A binder for this site has to cope with a surface that is largely polar and mixed in charge. The target, a cupin type-1 domain-containing protein from Terriglobales, presents strands and loops where arginines and lysines lie close to glutamates, so a charged side chain that finds a partner may also meet a like charge. Exposed backbone offers hydrogen bonds, and a stretch rich in valine, proline and alanine offers some nonpolar surface.

Target sequence: MKRLIPALALALASSFVAAQTGGITVWSKGMPPDGIKGKAEFGDHELSISHREKDGRAELHKTKADVMVIQSGTATLVSGGEVIDPVPTAPNEIQGSGIRNGTKRTVGPGDVIEIPIGVPHQFFLAPGTQITYVVVKVVKQP

Starting binder, an 82-residue minibinder: MSSYYNNEDDEDEIFDLLEKIKKGEVDVKEAVKEIYKIAKKMGGFQLKKVIEMVKFFKKRLDKEEKKEELEKLIKRLEKLLQ

Here is the predicted structure of the unmutated complex.
């Protein structure tokens, strides 16, 4: 008579299944998992699938770098220079109406963009267009 | 389906409404209603960031009526985090 303890076998299988689901977060096909609406925080980084259909604001993060991967659509990215009409929106977060003396670059699907801490950036979209992109915000380590 | 993105246009619209409140360019009660309508679609982490932004704006306002309306908004938004 087979005496394999079903609970022990299920515990091992459950540990394997739990390690697949409990140890990592999978954003299947670039979509947030159930229970996450678009943005999540993991302590040392944030992860989002961001979407724009209009021009963005100038943004400056004093303690976070951005890594972006463009999934679909196109935009003009302006970076560097100085933020115009800067407004603090949170600790170490600045937004503004524009960028002075920035550099322009068109971005589109497959582009991987790294924006260092403290570098202003702003997206501009042609009318009737969209851009959808993965953002990882890397938090400055002490 | 669009509700599952981190919608950057929505965050920007909330910022724009807050700036208009500060500048006296809109009826504060109507603007707060619109901010709530936008923010109630957001996920928990994005909503926490929005609440932080509203608190930051409230501290910099000079008129008590505007501060009172933003405080009411903050309390409503915080209930959504439950």
């Amino acid at each position: 008579m087979k005496r394999l303890i079903p609970a022990l076998a299920l515990a091992l299988a459950s540990s394997f299944v739990a390690a697949q689901t409990g140890g990592i977060t999978v954003w299947s096909k670039g979509m947030p998992p159930d229970g996450i609406k678009g943005k999540a925080e993991f302590g040392d980084h944030e992860l989002s699938i961001s979407h724009r259909e209009k021009d963005g604001r100038a943004e400056l993060h004093k303690t976070k770098a951005d890594v972006m991967v463009i999934q679909s659509g196109t935009a003009t990215l302006v970076s560097g220079g100085e933020v115009i009409d800067p407004v603090p929106t949170a600790p170490n977060e600045i937004q503004g109406s524009g960028i002075r003396n920035g550099t322009k670059r068109t971005v589109g699907p497959g582009d991987v963009i790294e924006i260092p801490i403290g570098v202003p950036h702003q997206f501009f979209l042609a009318p009737g267009t969209q851009i959808t992109y993965v953002v990882v915000k890397v938090v400055k380590q002490p | 389906m669009s509700s599952y993105y981190n919608n950057e246009d929505d965050e920007d619209e909330i910022f724009d409404l807050l700036e208009k409140i500060k500048k006296g360019e809109v009826d504060v009660k109507e603007a707060v209603k619109e901010i709530y309508k936008i923010a109630k679609k957001m996920g928990g982490f994005q909503l926490k960031k929005v609440i932080e932004m509203v608190k930051f704006f409230k501290k910099r306002l000079d008129k008590e009526e505007k501060k009172e309306e933003l405080e009411k908004l903050i309390k409503r938004l915080e209930k959504l985090l439950q």

All structures here were computed, and every verdict on binding is a prediction drawn from a modelled interface, with nothing measured.

In the starting model, the binder's N-terminal loop ran along the target strand carrying I49 to H51. Helix 1 faced the target's R52 to R57, while helix 3 reached from the target's K39 and E46 across to P88 through P91. Each round made two substitutions in the best design so far.

## Round 1: D9H and F15Y

D9H and F15Y, both in helix 1, made the modelled interaction much weaker. The binder's D9 had rested against the target's R52, E53 and K54, hydrogen bonding to the backbone of the last two. Histidine touched only K54. Tyrosine at 15 kept the phenylalanine's contacts with the target's R57 and T89 but lost V87 and Q95. Either loss could have mattered, and the starting design stayed.

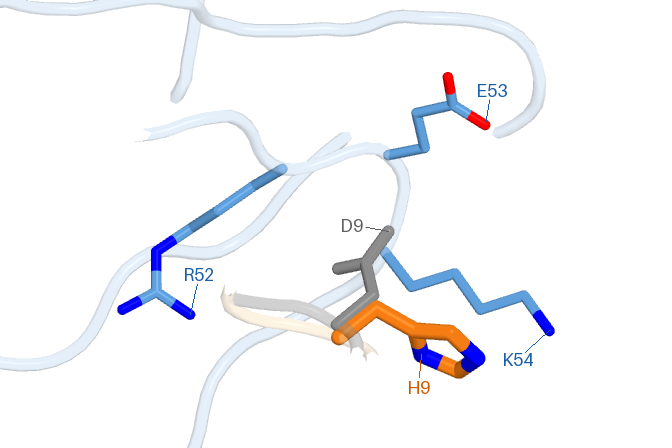
D9H beside the target's R52, E53 and K54, with the old side chain in gray, the new one in orange and target residues in blue. Dashes in these pictures mark polar contacts in a single prediction; the text goes by what most predictions agree on, which may be fewer bonds.

## Round 2: N6S and D9K

Pairing N6S in the N-terminal loop with D9K was expected to hurt badly. N6 had formed backbone hydrogen bonds with the target's I49 and H51, plus a hydrogen bond to S50. The variant could not be placed reliably on the target, leaving no new contacts to read. A lysine near the target's R52 and K54 might be repelled, but that is only an inference.

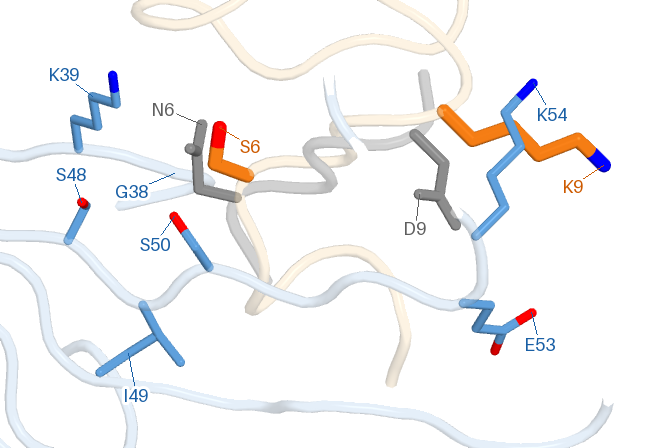
N6S and D9K with target residues including S48, I49, S50, E53 and K54.

## Round 3: E11K and R60K

With E11K in helix 1 and R60K in helix 3, the modelled interaction held about level. E11 had only grazed the target's K39, whereas lysine formed a salt bridge with the target's E59. At 60, arginine's hydrogen bond to the backbone of the target's P88 gave way to no lasting contact. The two effects may have cancelled, or both may have been minor, and neither substitution was kept.

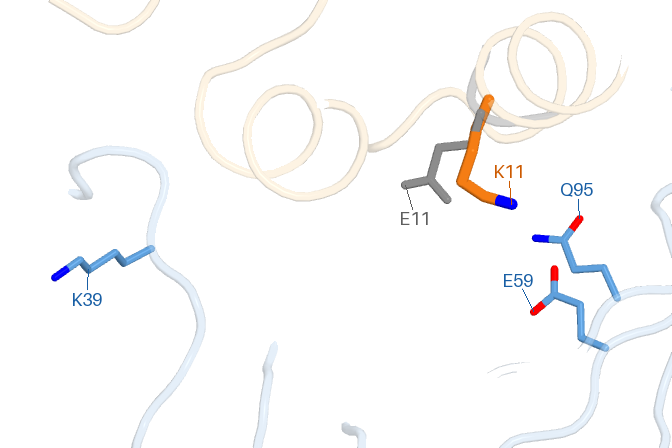
E11K near the target's K39, E59 and Q95.

## Round 4: D9K and D12Y

The modelled interaction became far weaker with D9K and D12Y. The binder's D12, a helical turn beyond D9, had formed a salt bridge with the target's R52 and lain against R57. The pair removed two carboxylates from an arginine-rich patch, a plausible cause of the drop, although the model settled on no dependable arrangement in which to check this.

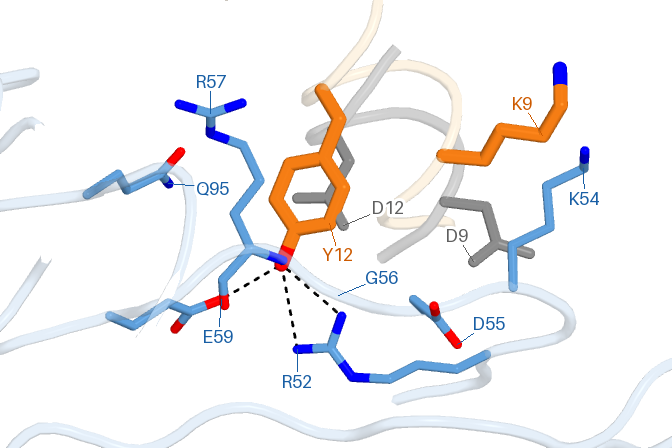
D12Y and D9K with target residues including R52, K54, R57 and E59.

## Round 5: E19I and F45M

E19I in helix 1 and F45M in helix 3 were expected to make little difference. Isoleucine settled against the target's V87, a natural nonpolar partner that the glutamate had hardly reached. F45 had covered the target's K39, A40, E41 and E46, while methionine met just G38 and K39. The pair was not retained, but it suggested that position 45 could do without a ring.

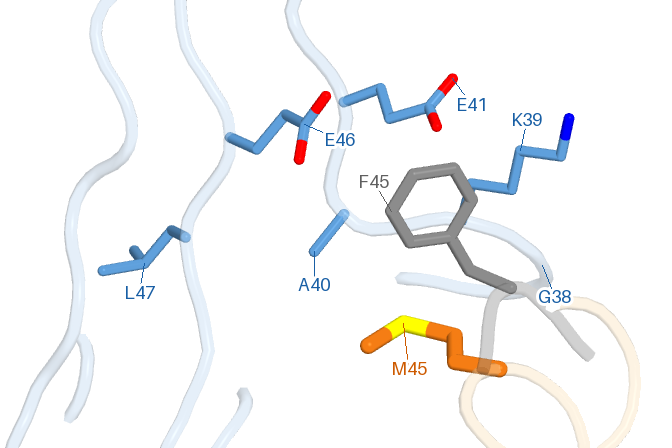
F45M beside the target's G38 to E41, E46 and L47.

## Round 6: E8L and F15L

Two leucines in helix 1, E8L and F15L, left the modelled interaction much as it was. E8 had made a hydrogen bond to the target's S50 and a salt bridge with R52, while sitting near the like charge of E59. Leucine gave up those side-chain bonds but preserved the backbone hydrogen bond to H51. L15 still touched the target's R57, T89 and Q95, though no longer V87. The starting design remained the best so far.

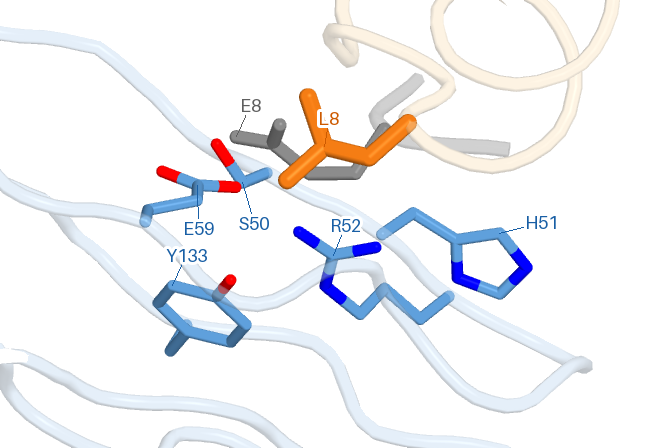
E8L with the target's S50, H51, R52, E59 and Y133.

## Round 7: E8Q and D9S

E8Q together with D9S was expected to hurt a great deal. Like leucine, Q8 lost the bonds to the target's S50 and R52 and kept the backbone link to H51. S9 still hydrogen bonded to the backbone of the target's E53 and K54, but lacked aspartate's charge and its packing against R52 to K54. Since position 8 had tolerated leucine, suspicion fell on the serine, which would mean those hydrogen bonds alone were not enough.

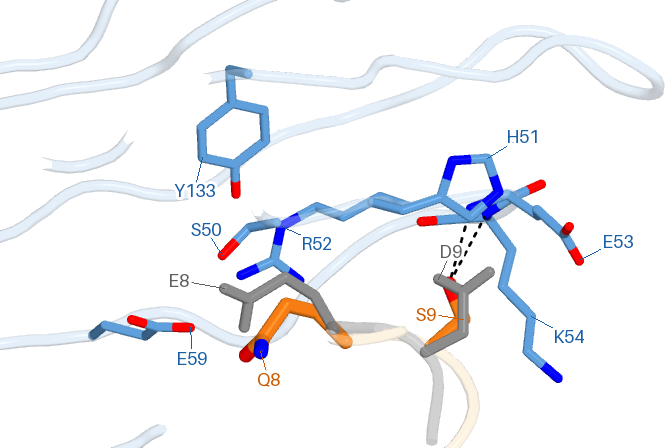
E8Q and D9S along the target's S50 to K54, with E59 and Y133.

## Round 8: E8R and F45E

Substituting E8R and F45E brought no clear change in the modelled interaction. Reversing the charge at 8 swapped its partners: arginine formed a salt bridge with the target's E59 and now had R52 as a like-charged neighbour. E45 kept only K39 from the phenylalanine's contacts and lay near the target's negative E41. With both charges available around position 8, either sign seemed workable there. The pair was set aside.

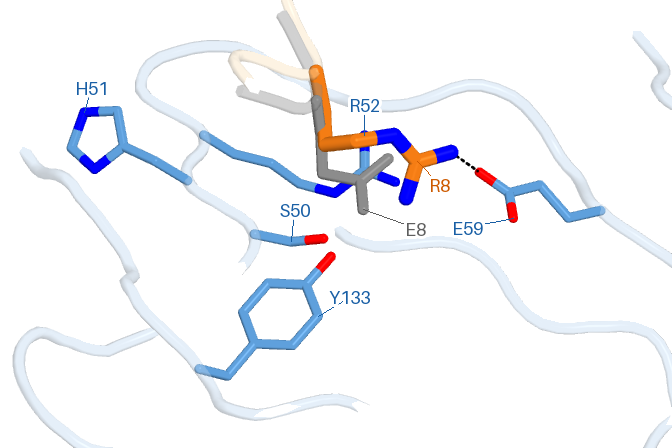
E8R with the target's S50, H51, R52, E59 and Y133.

## Round 9: E8K and F56L

E8K, combined with F56L in helix 3, was expected neither to help nor to hurt. Lysine behaved as arginine had, pairing with the target's E59 and keeping the backbone bond to H51. The binder's F56 had spread over the target's P88, T89, A90 and P91, and leucine reached only T89 and A90. That broad aromatic contact appeared dispensable, though the variant was not adopted.

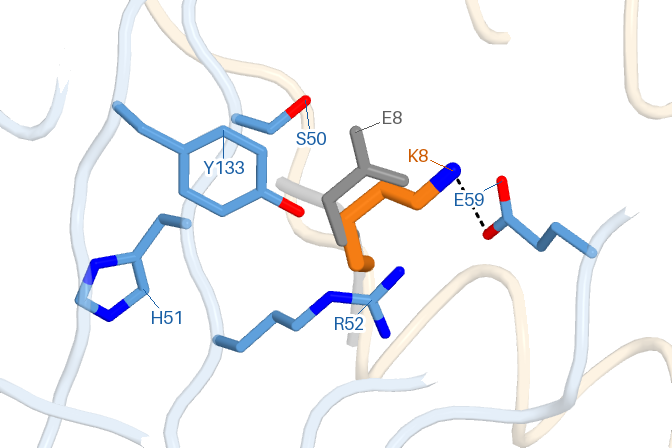
E8K among the target's S50, H51, R52, E59 and Y133.

## Round 10: D9Y and F56M

D9Y and F56M weakened the modelled interaction sharply. Tyrosine at 9, like histidine earlier, touched only the target's K54 and lost the hydrogen bonds to the backbone of E53 and K54. M56 still covered the target's P88 to A90, more than leucine had managed in a variant that held level. Position 9 was therefore the likelier source of the damage.

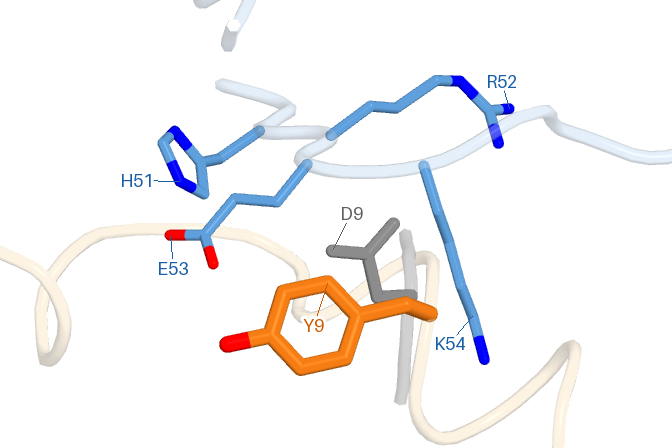
D9Y next to the target's H51, R52, E53 and K54.

## Round 11: Y5R and D9R

A pair of arginines, Y5R and D9R, was expected to hurt severely. In the binder's loop, Y5 had nestled against the target's I49, H51 and T132, a setting that plausibly suits a ring better than a charge. Position 9 again turned positive near the target's R52 and K54. No trustworthy placement emerged, so the contacts could not divide the blame.

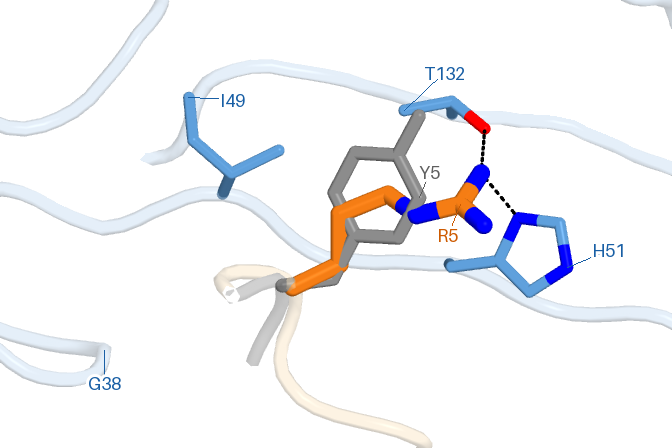
Y5R with the target's G38, I49, H51 and T132.

## Round 12: E8L and D9Y

When E8L was combined with D9Y, the modelled interaction got much weaker. The binder lost both acids that had lain against the target's R52, and its position on the target became too uncertain to interpret. E8L had been tolerated in round 6, while D9Y had featured in the large drop of round 10, which pointed again to the loss of D9.

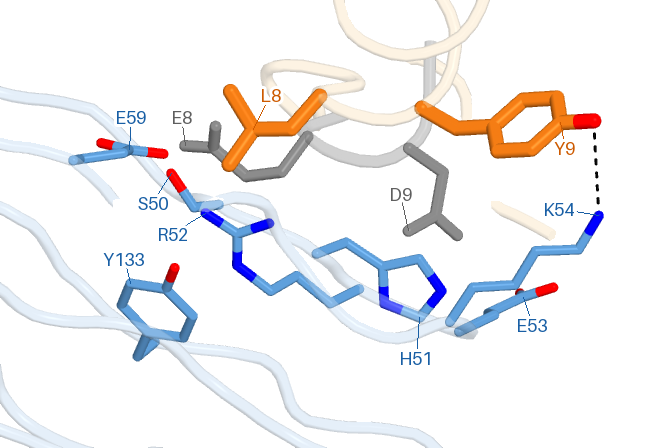
E8L and D9Y beside the target's S50 to K54, E59 and Y133.

## Round 13: F45A and F56T

F45A and F56T, both in helix 3, made the modelled interaction stronger. Alanine retained only the contact with the target's K39. Threonine stayed against the target's P88, T89 and A90, gave up P91, and added a hydrogen bond to the backbone of T89, which a phenylalanine side chain cannot make. The binder's F57 also came to rest on the target's V87.

Smaller side chains may have let the helix sit more comfortably, though neither substitution was tested alone. Both were carried forward in the new best design so far, even though the binder's loop had lost its hydrogen bonds to the target's G38 and S50.

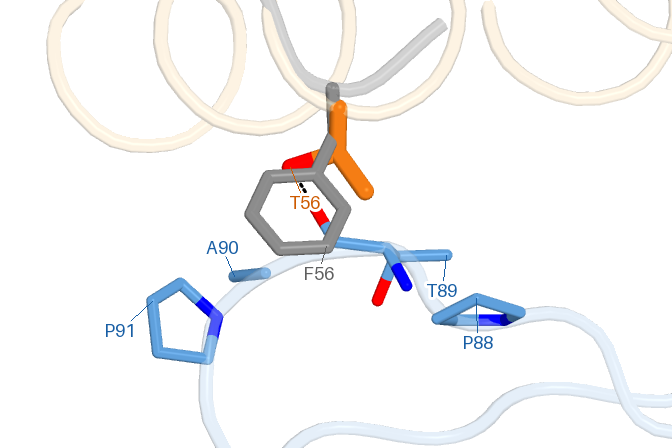
F56T against the target's P88, T89, A90 and P91.

## Round 14: D9E and F57Q

D9E, with F57Q in helix 3, was expected to hurt considerably. Glutamate kept aspartate's packing and its hydrogen bonds to the backbone of the target's E53 and K54, so the contacts at 9 did not explain the result. Q57 traded nonpolar contact with the target's V87 for a hydrogen bond to the P88 backbone, and the binder's T56 lost its bond to T89. The longer acid may have shifted the binder, or the polar glutamine may have been at fault.

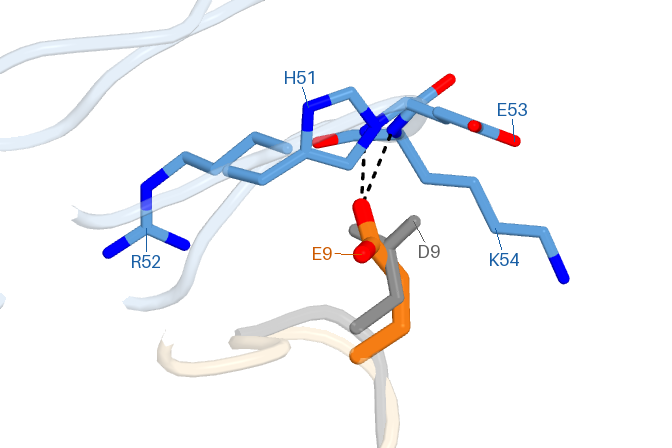
D9E by the target's H51, R52, E53 and K54.

## Round 15: N6F and E8K

The modelled interaction stayed about the same with N6F and E8K. Phenylalanine preserved the backbone hydrogen bonds that N6 had made to the target's I49 and H51, and added contact with K39. K8 again exchanged a salt bridge with the target's R52 for one with E59. Both positions seemed to work mainly through their backbones, and neither substitution was kept.

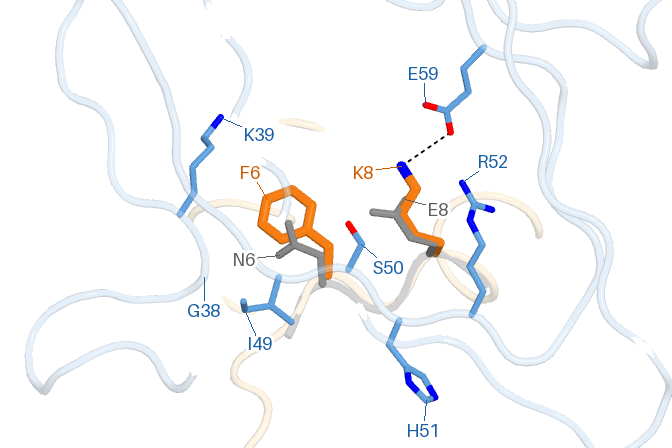
E8K and N6F with the target's G38, K39, I49 to R52 and E59.

## Round 16: E8K and F57M

E8K with F57M was expected to have no real effect. Lysine made its familiar salt bridge with the target's E59. Methionine only brushed the target's V87, P88 and T89, where the binder's F57 had leaned on V87. Close packing at 57 thus appeared optional, and the round 13 design stayed in place.

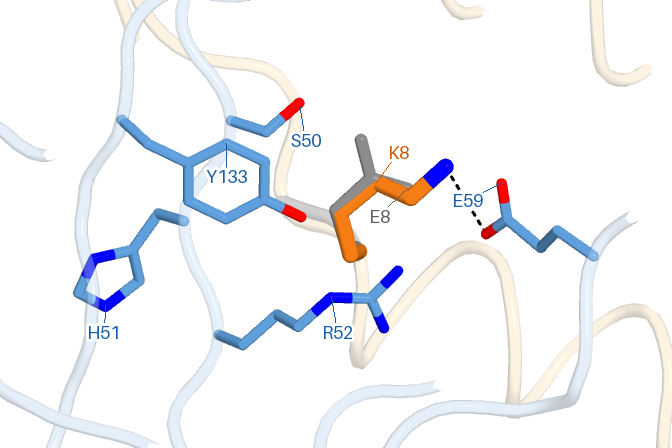
E8K alongside the target's S50, H51, R52, E59 and Y133.

## Round 17: Y4P and K49D

Y4P in the N-terminal loop and K49D in helix 3 were expected to help. Y4 had touched the target's M31 and P32. Proline kept M31 and restored the backbone hydrogen bond to G38, while the binder's N6 regained its bond to the target's S50 and Y5 reached M31. Proline restricts backbone motion, which may have steadied this loop.

The binder's K49 had paired with the target's E46 at the start but by now had no regular partner. Aspartate formed a salt bridge with the target's K39, despite the nearby negative E41 and E46. The gain could not be assigned to either substitution, and both joined the best design so far.

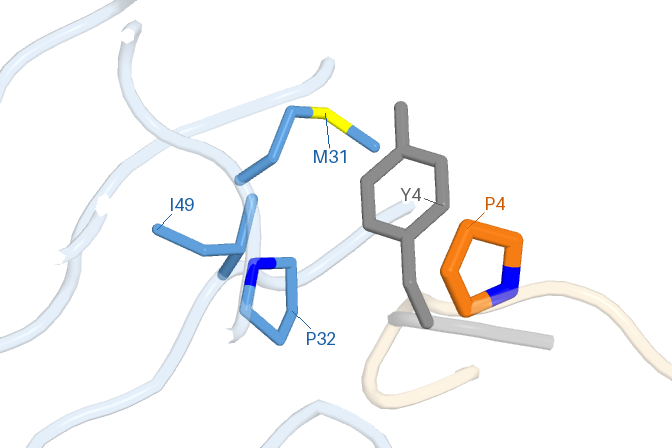
Y4P near the target's M31, P32 and I49.

## Round 18: F15D and M53K

With F15D in helix 1 and M53K in helix 3, the modelled interaction got weaker. D15 touched the target's R57 and hydrogen bonded to Q95, but lost the ring's contacts with V87 and T89. The binder's M53 had packed against T89, which lysine scarcely reached, and the T56 hydrogen bond to T89 disappeared too. Charged side chains probably suited this partly nonpolar patch poorly, and the pair was dropped.

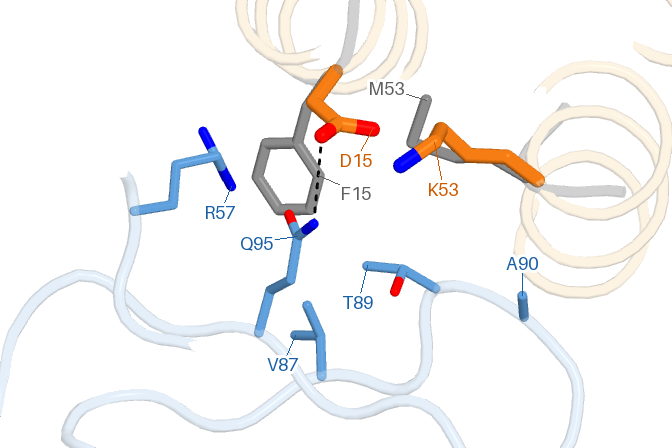
F15D and M53K with the target's R57, V87, T89, A90 and Q95.

## Round 19: E8K and F57M

E8K and F57M, now made in the round 17 design, left the modelled interaction essentially unchanged. K8 once more paired with the target's E59 in place of R52, and M57 only skimmed the target's V87 to T89. The binder's T56 lost its hydrogen bond to T89 without an evident penalty, a caution against crediting that bond alone for round 13. Neither substitution was kept.

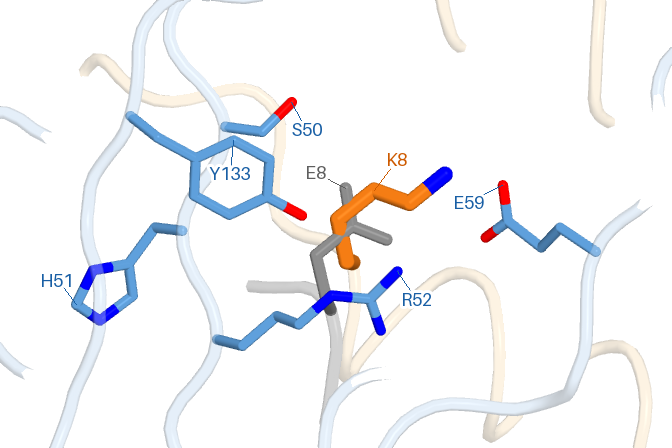
E8K shown with the target's S50, H51, R52, E59 and Y133.

## What this target wants

The best design overall came from round 17 and carried Y4P, F45A, K49D and F56T. Its interface was predicted with confidence, and its modelled interaction was much stronger than that of the start.

Final sequence: MSSPYNNEDDEDEIFDLLEKIKKGEVDVKEAVKEIYKIAKKMGGAQLKDVIEMVKTFKKRLDKEEKKEELEKLIKRLEKLLQ

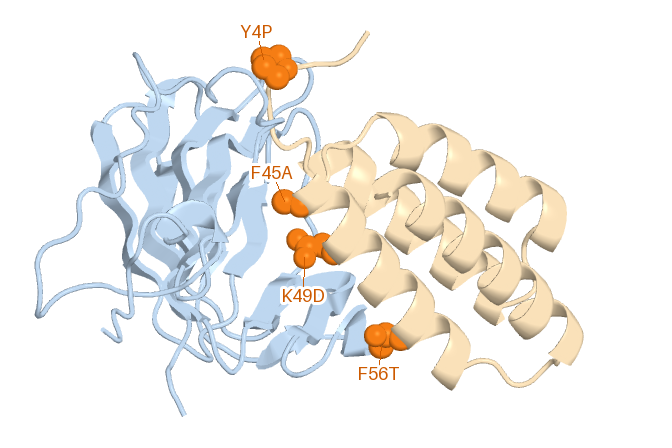
The whole final complex, with the target in pale blue, the binder in pale orange and the side chains that differ from the start as orange spheres.

Above all, the predictions favored aspartate at binder position 9, packed against the target's R52 to K54 and hydrogen bonded to the backbone there. Every variant that replaced it was expected to hurt badly, even with glutamate, although each also carried a second substitution. The binder's D12 and D16 supplied salt bridges to the target's R52 and R57.

They also favored a binder loop and helix start whose backbone paired with the target's G38, I49 and H51, with proline at 4 and tyrosine at 5. Position 6 accepted asparagine or phenylalanine, and position 8 accepted acidic, basic or nonpolar side chains.

Around the target's V87 to P91, the models favored nonpolar residues at binder positions 15 and 53, together with a compact threonine at 56. Near the target's K39, they favored a small residue at 45 and an acid at 49, each as part of a pair. The changes to avoid, on these predictions, were replacing D9 and putting charges at both 15 and 53, while large aromatic rings at 45 and 56 appeared unnecessary.